A binder for this site on a DinB-like domain-containing protein from Bacillaceae has to cover a mostly helical surface where hydrophobic side chains lie among acidic and polar ones. Burying the former releases water favorably, while burying the latter costs energy unless they find partners. Every structure here is a model, and every gain or loss of binding is computed rather than measured.

Target sequence: MNQQKETVIENCHHTLEWIENLHNISEEKWRKPIAKGKWTVAEVVGHFIYWDQYFINRIPEIIDESTLTQVDIESVNQEASRESKTKSKEEIFERFHQVREELIQLLQSLDDDLWDQEFHTNNGQYTLYGDLKRLINHDQHHIKQLEHVIY

Starting nanobody (VHH): QVQLVESGGGLVQAGGSLTLSCVASGRLFRFLLNGWFRQAPGKEREFVAAISLIGGSTNYADSVKGRFTISRDDAKNTVYLQMNSLKPEETAVYYCAAVYSSDLLTPPSQYKYWGQGTQVTVSS

In silico complex, binder last:
């Protein structure tokens, strides 16, 4: 297995396990902002769901060298926040598990030689790992935020 | 890029059956969310059915539930819509659509790839 591919997939599994270990937190902690003016734990987990969907869409577009779908990050964040407020904790964890597993299956399905290629779209030049480092960094950032709430 | 080609439309009597096919191009077919939509003259395009391979899930409009079945054949990169007990009001152009998404409730505006449509006419 390609080293970069393995690194991305390992991060995805780690994040899935780490977040799912939060399942037993109280509803009060789940709905409490992680700091003044910041998201709740629920909103952070909902945010993971929308970022995973973004990559599920984006990875095939990069590989096909097609025009990349434009994403308004503020709109994505607003939708994630709205969904986290309207759905139960159980529904949000179930959805996160489903979407993260789909992303892992997509990544596992990619031939190893694709990770050595540069792709040329109308929006620029990309490598899979160069783009997916944003997912790794995003996951690590939010895990660190949540660690402060738990400890 | 994903290209979609519908076939199987035609004229059928009310109460009859018809199977629509949609052949998709692309190496990641199994990760597509596939949908069928329809548009009658003078009306807005409406959702009919969707299928996602991951999780094996389907979703249907209430008006067709129990009569229509969406399915896929990954070996042929093909999505099917089996339409039974057809009604005259189901006369429309039927469109195959797709997007890389995990959400069966993806709104029509977010489907990126569309076929050219196939006419279904249900006579009384």
């Amino acid at each position: 297995m390609n080293q970069q591919k393995e690194t991305v997939i390992e991060n995805c599994h780690h994040t899935l396990e780490w977040i799912e270990n939060l399942h037993n937190i109280s509803e009060e902690k789940w709905r409490k902002p992680i700091a003044k003016g910041k998201w709740t734990v629920a909103e952070v987990v909902g945010h993971f769901i929308y970022w995973d969907q973004y990559f599920i869409n984006r990875i095939p577009e990069i590989i096909d060298e097609s025009t990349l779908t434009q994403v308004d990050i503020e709109s994505v964040n607003q939708e994630a926040s709205r969904e986290s407020k309207t759905k139960s904790k159980e529904e949000i964890f179930e959805r996160f598990h489903q979407v993260r597993e789909e992303l892992i299956q997509l990544l596992q399905s990619l031939d190893d030689d694709l990770w050595d290629q540069e792709f040329h779209t109308n929006n620029g030049q990309y490598t899979l790992y160069g783009d997916l480092k944003r997912l790794i960094n995003h996951d690590q950032h939010h895990i660190k935020q949540l660690e402060h709430v738990i400890y | 890029q994903v290209q979609l080609v519908e076939s199987g439309g035609g004229l059928v009597q009310a109460g009859g059956s018809l199977t629509l096919s949609c052949v998709a191009s692309g190496r990641l077919f199994r990760f597509l969310l596939n949908g069928w939509f329809r548009q009658a003259p003078g009306k807005e395009r409406e959702f009919v059915a969707a299928i996602s391979l991951i999780g094996g899930s389907t979703n249907y409009a209430d008006s067709v539930k129990g009569r229509f079945t969406i399915s896929r054949d990954d070996a042929k990169n093909t999505v099917y819509l089996q339409m039974n007990s057809l009604k005259p009001e189901e006369t429309a152009v039927y469109y195959c659509a797709a997007v890389y998404s995990s959400d069966l409730l993806t709104p029509p505006s977010q489907y990126k790839y569309w076929g050219q449509g196939t006419q279904v006419t249900v006579s009384s």

Numbering runs sequentially along each chain, with no antibody scheme. Mutations are always in the binder, and each variant is built on the current lead, initially the starting nanobody.

The first variant combines I54R, D103E and Y113A. Binder I54, in CDR2, rests against target E102, while in CDR3, D103 grazes target Q53 and R95 and Y113 grazes target E61 and S66. Introducing these mutations sharply lowers predicted affinity. No reliable complex emerges, so there are no new contacts to inspect and no way to single out a cause.

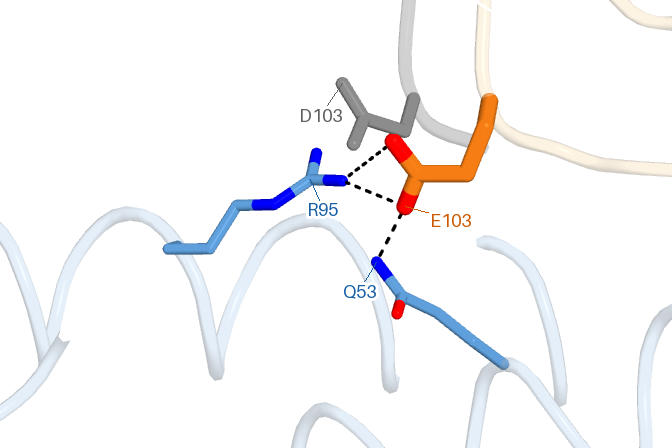
D103E near target Q53 and R95, with the old side chain gray, the new one orange and target residues blue. Each close-up shows one of several predicted models, with close polar atoms joined by dashes; the description keeps to bonds found in a majority of the models.

The next variant carries L28R and R30K in CDR1 and S101P in CDR3. Binder L28 lies on target P60 and L106, R30 brushes target Q105, and S101 brushes target I56 and E102. The predicted effect is a large loss of binding, with no dependable placement on the target. Arginine may bring charge onto a hydrophobic patch, and proline may distort CDR3.

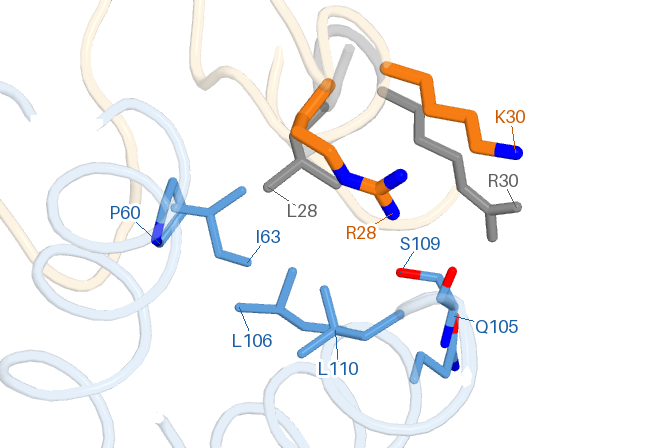
L28R and R30K, laid onto the earlier pose, with target P60, I63, Q105, L106, S109 and L110.

F31L, Y100G and S102V come next. Binder F31, in CDR1, sits against target Q105, L106 and S109. In CDR3, Y100 covers target N57 and P60 and makes a backbone hydrogen bond to N57, while S102 hydrogen-bonds to target Q53 and R95. One would expect this variant to bind more tightly, and it becomes the current lead.

L31 now meets target L106 and L110, G100 keeps the backbone bond, and V102 settles on target I56, V99 and E102. Binder Q1 and V2 gain contacts with target D64, and L28 replaces R27 against target I63. Better matching of hydrophobic surfaces is a plausible reason, though the credit belongs to the set.

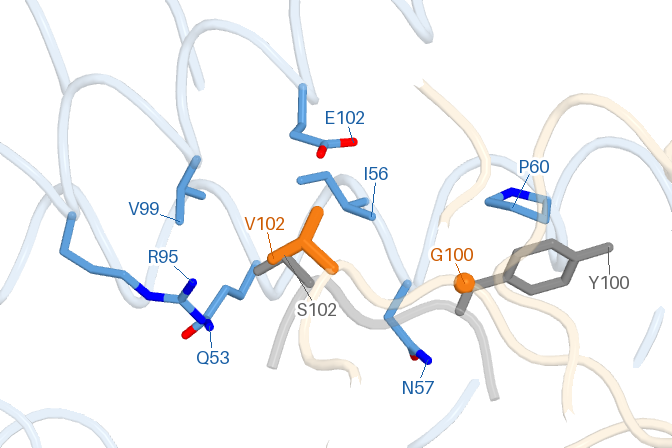
S102V and Y100G with target Q53, I56, N57, P60, R95, V99 and E102.

L31N is paired with K112S. Binder L31 touches target L106 and L110, and K112, in CDR3, lies along target E61, forming a salt bridge with it and a hydrogen bond to the backbone of target T67. With this pair, binding is expected to fall steeply, and no convincing complex forms. Either mutation could be responsible, since asparagine offers a polar amide to leucines and serine cannot replace lysine's reach or charge.

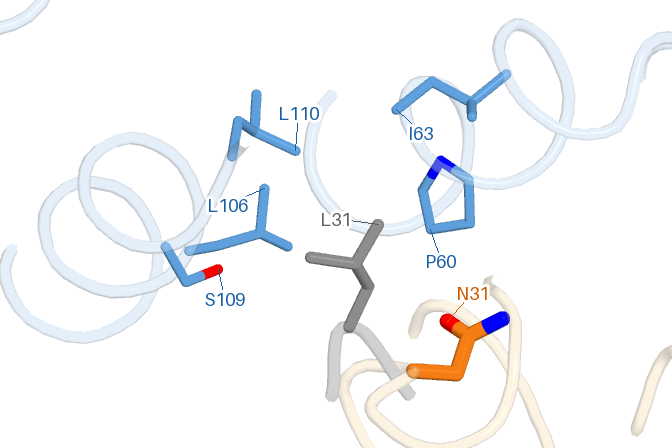
L31N, laid onto the earlier pose, with target P60, I63, L106, S109 and L110.

G100F and S101V alter neighbors in CDR3, where G100 bonds through its backbone to target N57 and S101 just reaches target I56. Introducing them greatly lowers predicted affinity and leaves the binding mode unresolved. The starting design held tyrosine at binder position 100, so ring size alone is an unlikely explanation. The remodelled loop may no longer suit a ring, or branched valine may disturb it.

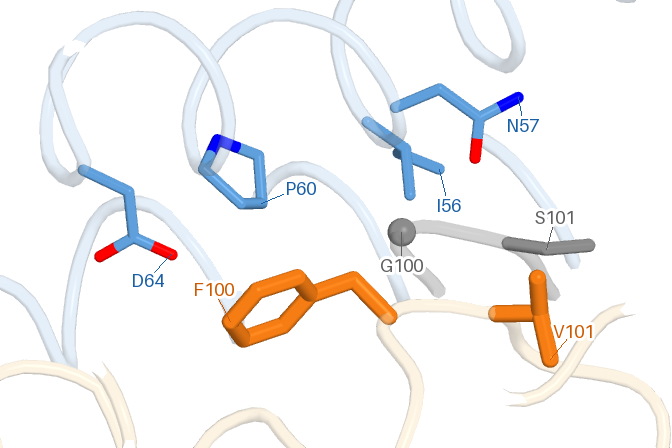
G100F and S101V with target I56, N57, P60 and D64.

Another variant brings together R30K, L53I and S101Y. In the current lead, binder R30 forms a salt bridge with target D111, L53 in CDR2 skims target E102, and S101 skims target I56. The modelled result is much weaker binding, without a trustworthy pose. Proline, valine and tyrosine at binder position 101 have all accompanied large losses, which suggests a need for a small residue, although none is tested alone.

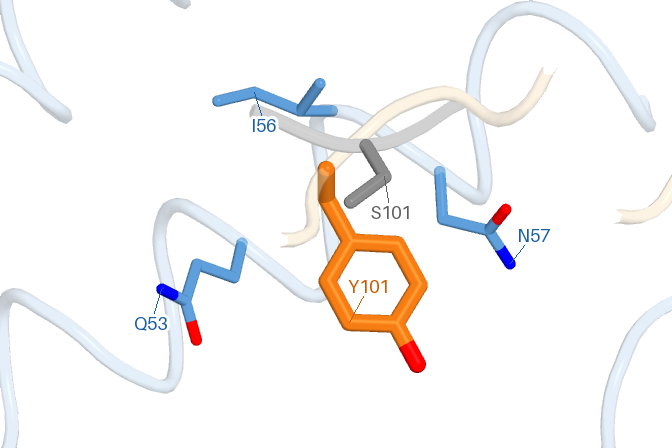
S101Y with target Q53, I56 and N57.

R27Y and D103W put aromatic rings in place of charges. Binder R27, in CDR1, leans on target L114, and D103 lightly touches target R95. One would expect this variant to bind far more weakly. Y27 hydrogen-bonds to the backbone of target S109 and D111 and lies against L110, D111 and L114, while W103 meets target Q53 and V99. However, the binder shifts and its L31 loses target L106, so the rings may gain their contacts at the expense of the overall fit.

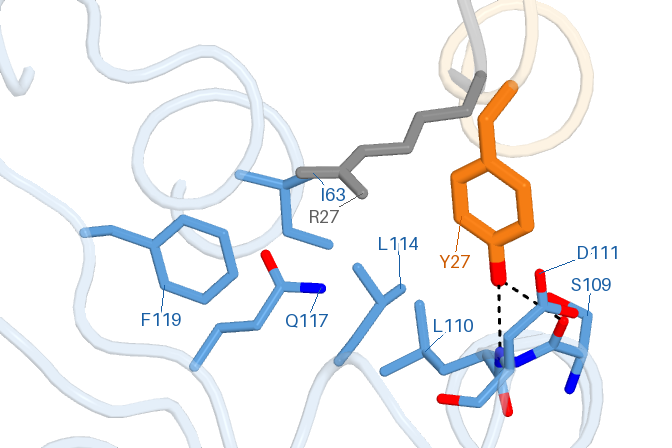
R27Y with target I63, S109, L110, D111, L114, Q117 and F119.

L28I is combined with S57R. Binder L28 rests on target P60, I63 and D64, whereas S57, in CDR2, has no lasting contact. With these mutations, binding is expected to increase, and the variant becomes the current lead. I28 keeps the same partners, R57 forms a salt bridge with target E102, and binder Y113 gains a hydrogen bond to target S66. Arginine's long reach to an acid is an appealing explanation, but isoleucine's shape may also contribute.

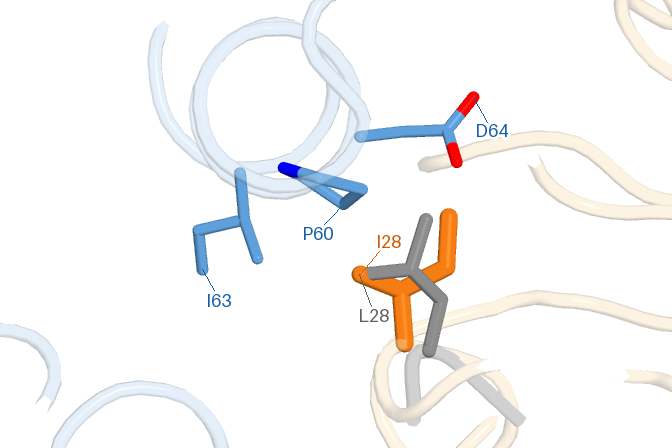
L28I with target P60, I63 and D64.

S109E and Q110E add negative charge to CDR3, at binder positions with no persistent target contact. Introducing them leaves predicted affinity about the same, and the current lead stays. Neither glutamate engages the target, so the charges probably remain in water, away from its acids.

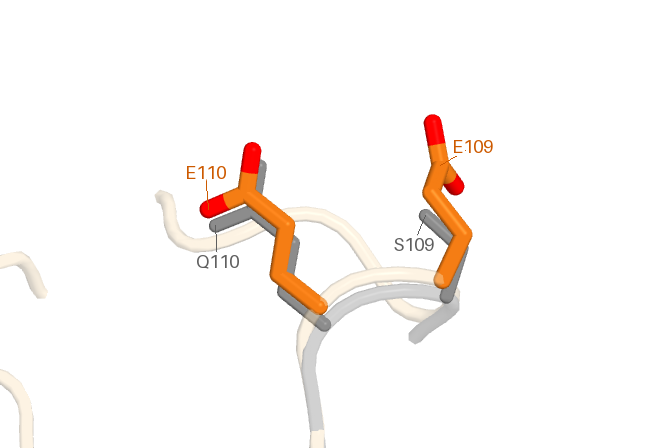
S109E and Q110E, with no target residue close enough to be drawn.

The following variant has L32D, G100E and Y113F. Binder L32, in CDR1, lies on target P60, and G100 holds its backbone bond to target N57. Y113 rests on target D64 and hydrogen-bonds to D64 and S66. The predicted effect is a severe loss of binding, with no credible docking. Carboxylates at binder positions 32 and 100 would probably shed water beside target P60 without finding a positive partner, though the three mutations cannot be separated here.

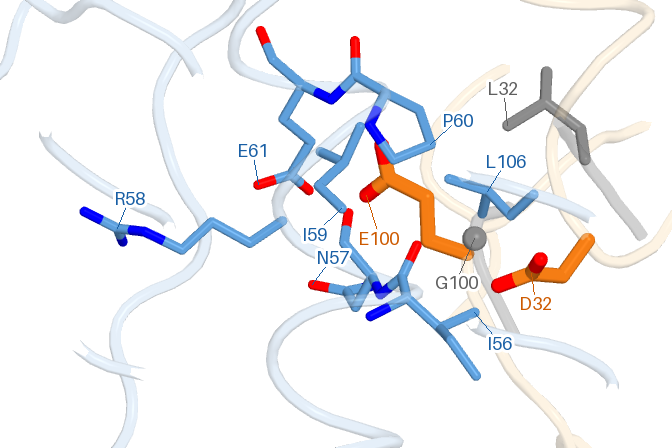
G100E and L32D, laid onto the earlier pose, with target I56, N57, R58, I59, P60, E61 and L106.

L31F is then tried with G100E. Binder L31 now spans target P60, L106 and L110, and G100 bonds to target N57. One would expect much weaker binding from this variant, for which no complex can be placed with confidence. Phenylalanine at binder position 31 was compatible with the starting pose, so suspicion falls more on the glutamate.

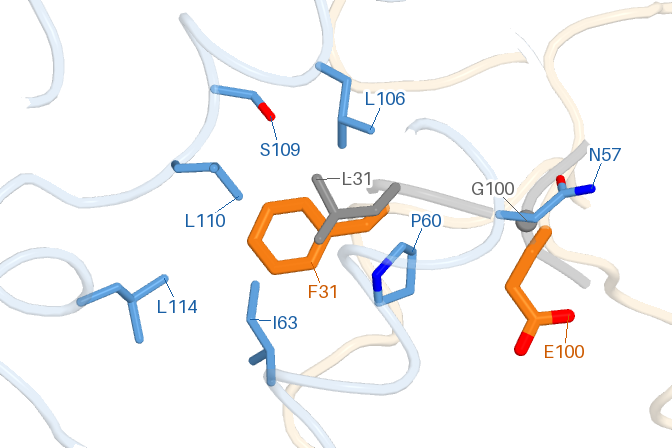
L31F and G100E with target N57, P60, I63, L106, S109, L110 and L114.

L31T and G100Q put neutral polar side chains at the same positions, again replacing the leucine on target P60, L106 and L110 and the glycine at target N57. Binding is expected to decrease greatly, and the pose is uncertain. Charge cannot explain this result. Threonine may cover the hydrophobic patch poorly, or this version of CDR3 may depend on glycine's compactness and backbone freedom.

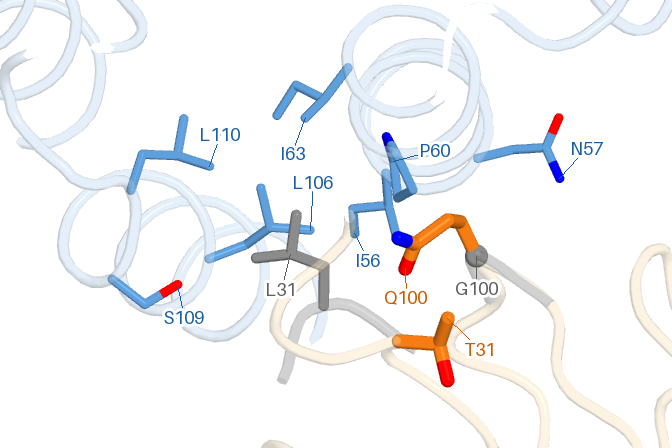
G100Q and L31T, laid onto the earlier pose, with target I56, N57, P60, I63, L106, S109 and L110.

L32R, V99I and Y113R make up the next variant. Binder L32 contacts target P60, V99 in CDR3 grazes target N57, and Y113 engages target D64 and S66. Introducing these mutations strongly lowers predicted affinity, leaving no well-defined complex. Both charge signs at binder position 32 have now accompanied losses, consistent with a need for a nonpolar partner for target P60, although the other mutations could matter too.

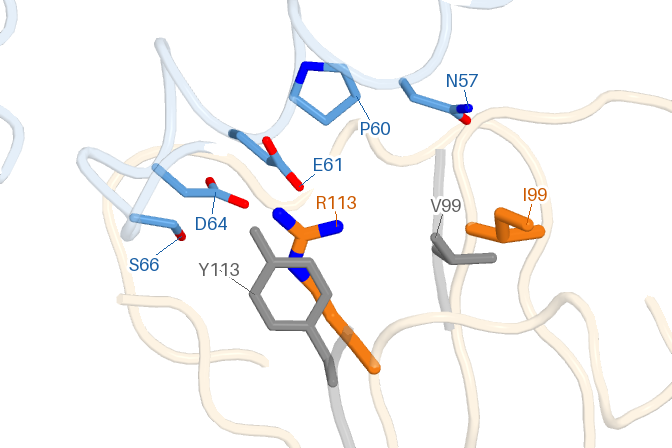
Y113R and V99I with target N57, P60, E61, D64 and S66.

I28L and L31F restore starting residues in CDR1, where I28 touches target P60, I63 and D64 and L31 touches target P60, L106 and L110. The predicted effect is weaker binding. L28 keeps the same partners, F31 holds target L106 and L110 but trades P60 for S109, and binder Y113 loses its bond to target S66. Both residues remain hydrophobic, so the cost may lie in details of shape.

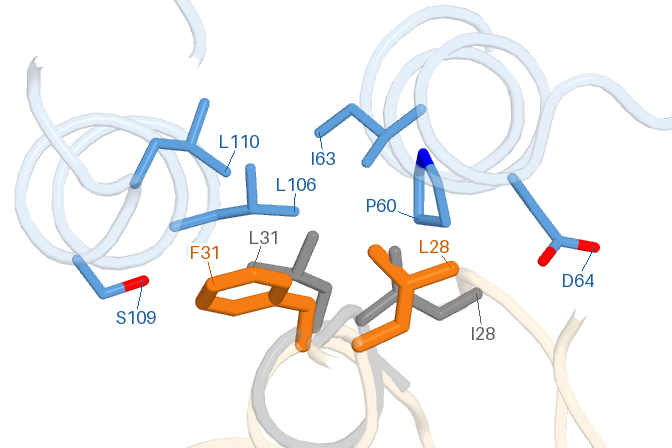
L31F and I28L with target P60, I63, D64, L106, S109 and L110.

P107T and Y113F both fall in CDR3. Binder P107 makes no sustained target contact, while Y113 lies on target D64 and hydrogen-bonds to D64 and S66. One would expect this variant to bind more tightly, and it becomes the current lead.

T107 stays clear of the target, and F113 only brushes target E61, D64 and S66. Elsewhere, salt bridges appear from binder R27 to target D111 and from binder D103 to target R95. The mutated residues' own contacts do not explain the gain, which may come from the loops settling differently. Y113F also appeared alongside L32D and G100E, so those acids now look the likelier cause of that loss.

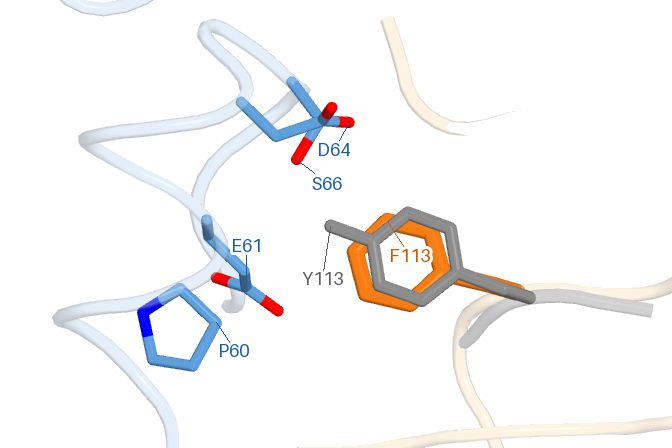
Y113F with target P60, E61, D64 and S66.

L31Y is paired with L53S. Binder L31 covers target P60, L106 and L110, and L53 has only a glancing contact with target E102. Binding is expected to stay about level, and the current lead is kept. Y31 meets target L106, S109 and L110, S53 has no regular contact, and binder R27 loses its salt bridge to target D111. A ring can apparently fit at binder position 31, at least in this combination.

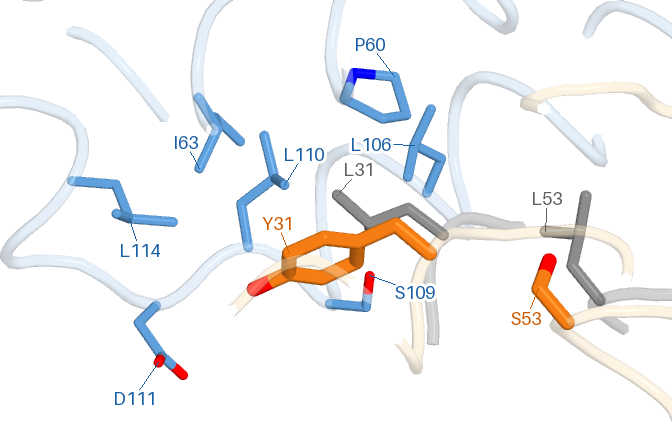
L31Y and L53S with target P60, I63, L106, S109, L110, D111 and L114.

The best design overall carries L28I, F31L, S57R, Y100G, S102V, P107T and Y113F. It has a confidently modelled interface and is predicted to bind far better than the starting nanobody.

Final sequence: QVQLVESGGGLVQAGGSLTLSCVASGRIFRLLLNGWFRQAPGKEREFVAAISLIGGRTNYADSVKGRFTISRDDAKNTVYLQMNSLKPEETAVYYCAAVGSVDLLTTPSQYKFWGQGTQVTVSS

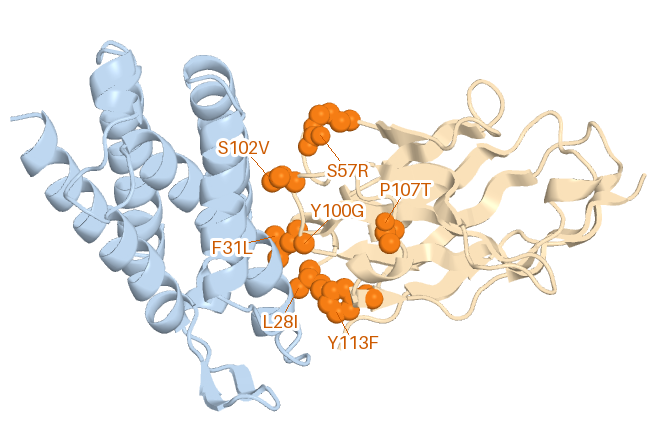
The whole final complex, with the target pale blue, the binder pale orange and side chains that differ from the start as orange spheres.

The predictions favor a hydrophobic center, with binder I28, L31 and L32 gathered around target P60 and extending to I63, L106 and L110. Aliphatic side chains serve well there, though tyrosine is tolerated at binder position 31. In CDR3, the favored arrangement is glycine at 100, bonded through its backbone to target N57, serine at 101, and valine at 102 against target I56 and E102.

Around that center, the models favor complementary charges: binder R27 with target D111 and D113, R30 with target D111, R57 with target E102, K112 with target E61, and D103 with target R95. The binder's N-terminus adds hydrogen bonds at target D64 and E65, and its position 113 does well with a ring, even without a hydroxyl.

The predictions argue against charged or small polar residues on the hydrophobic patch, replacements for binder G100 or S101 in the remodelled loop, and bulky additions at the edge that displace the binder. Because every variant changes several residues, these preferences are inferred from combinations.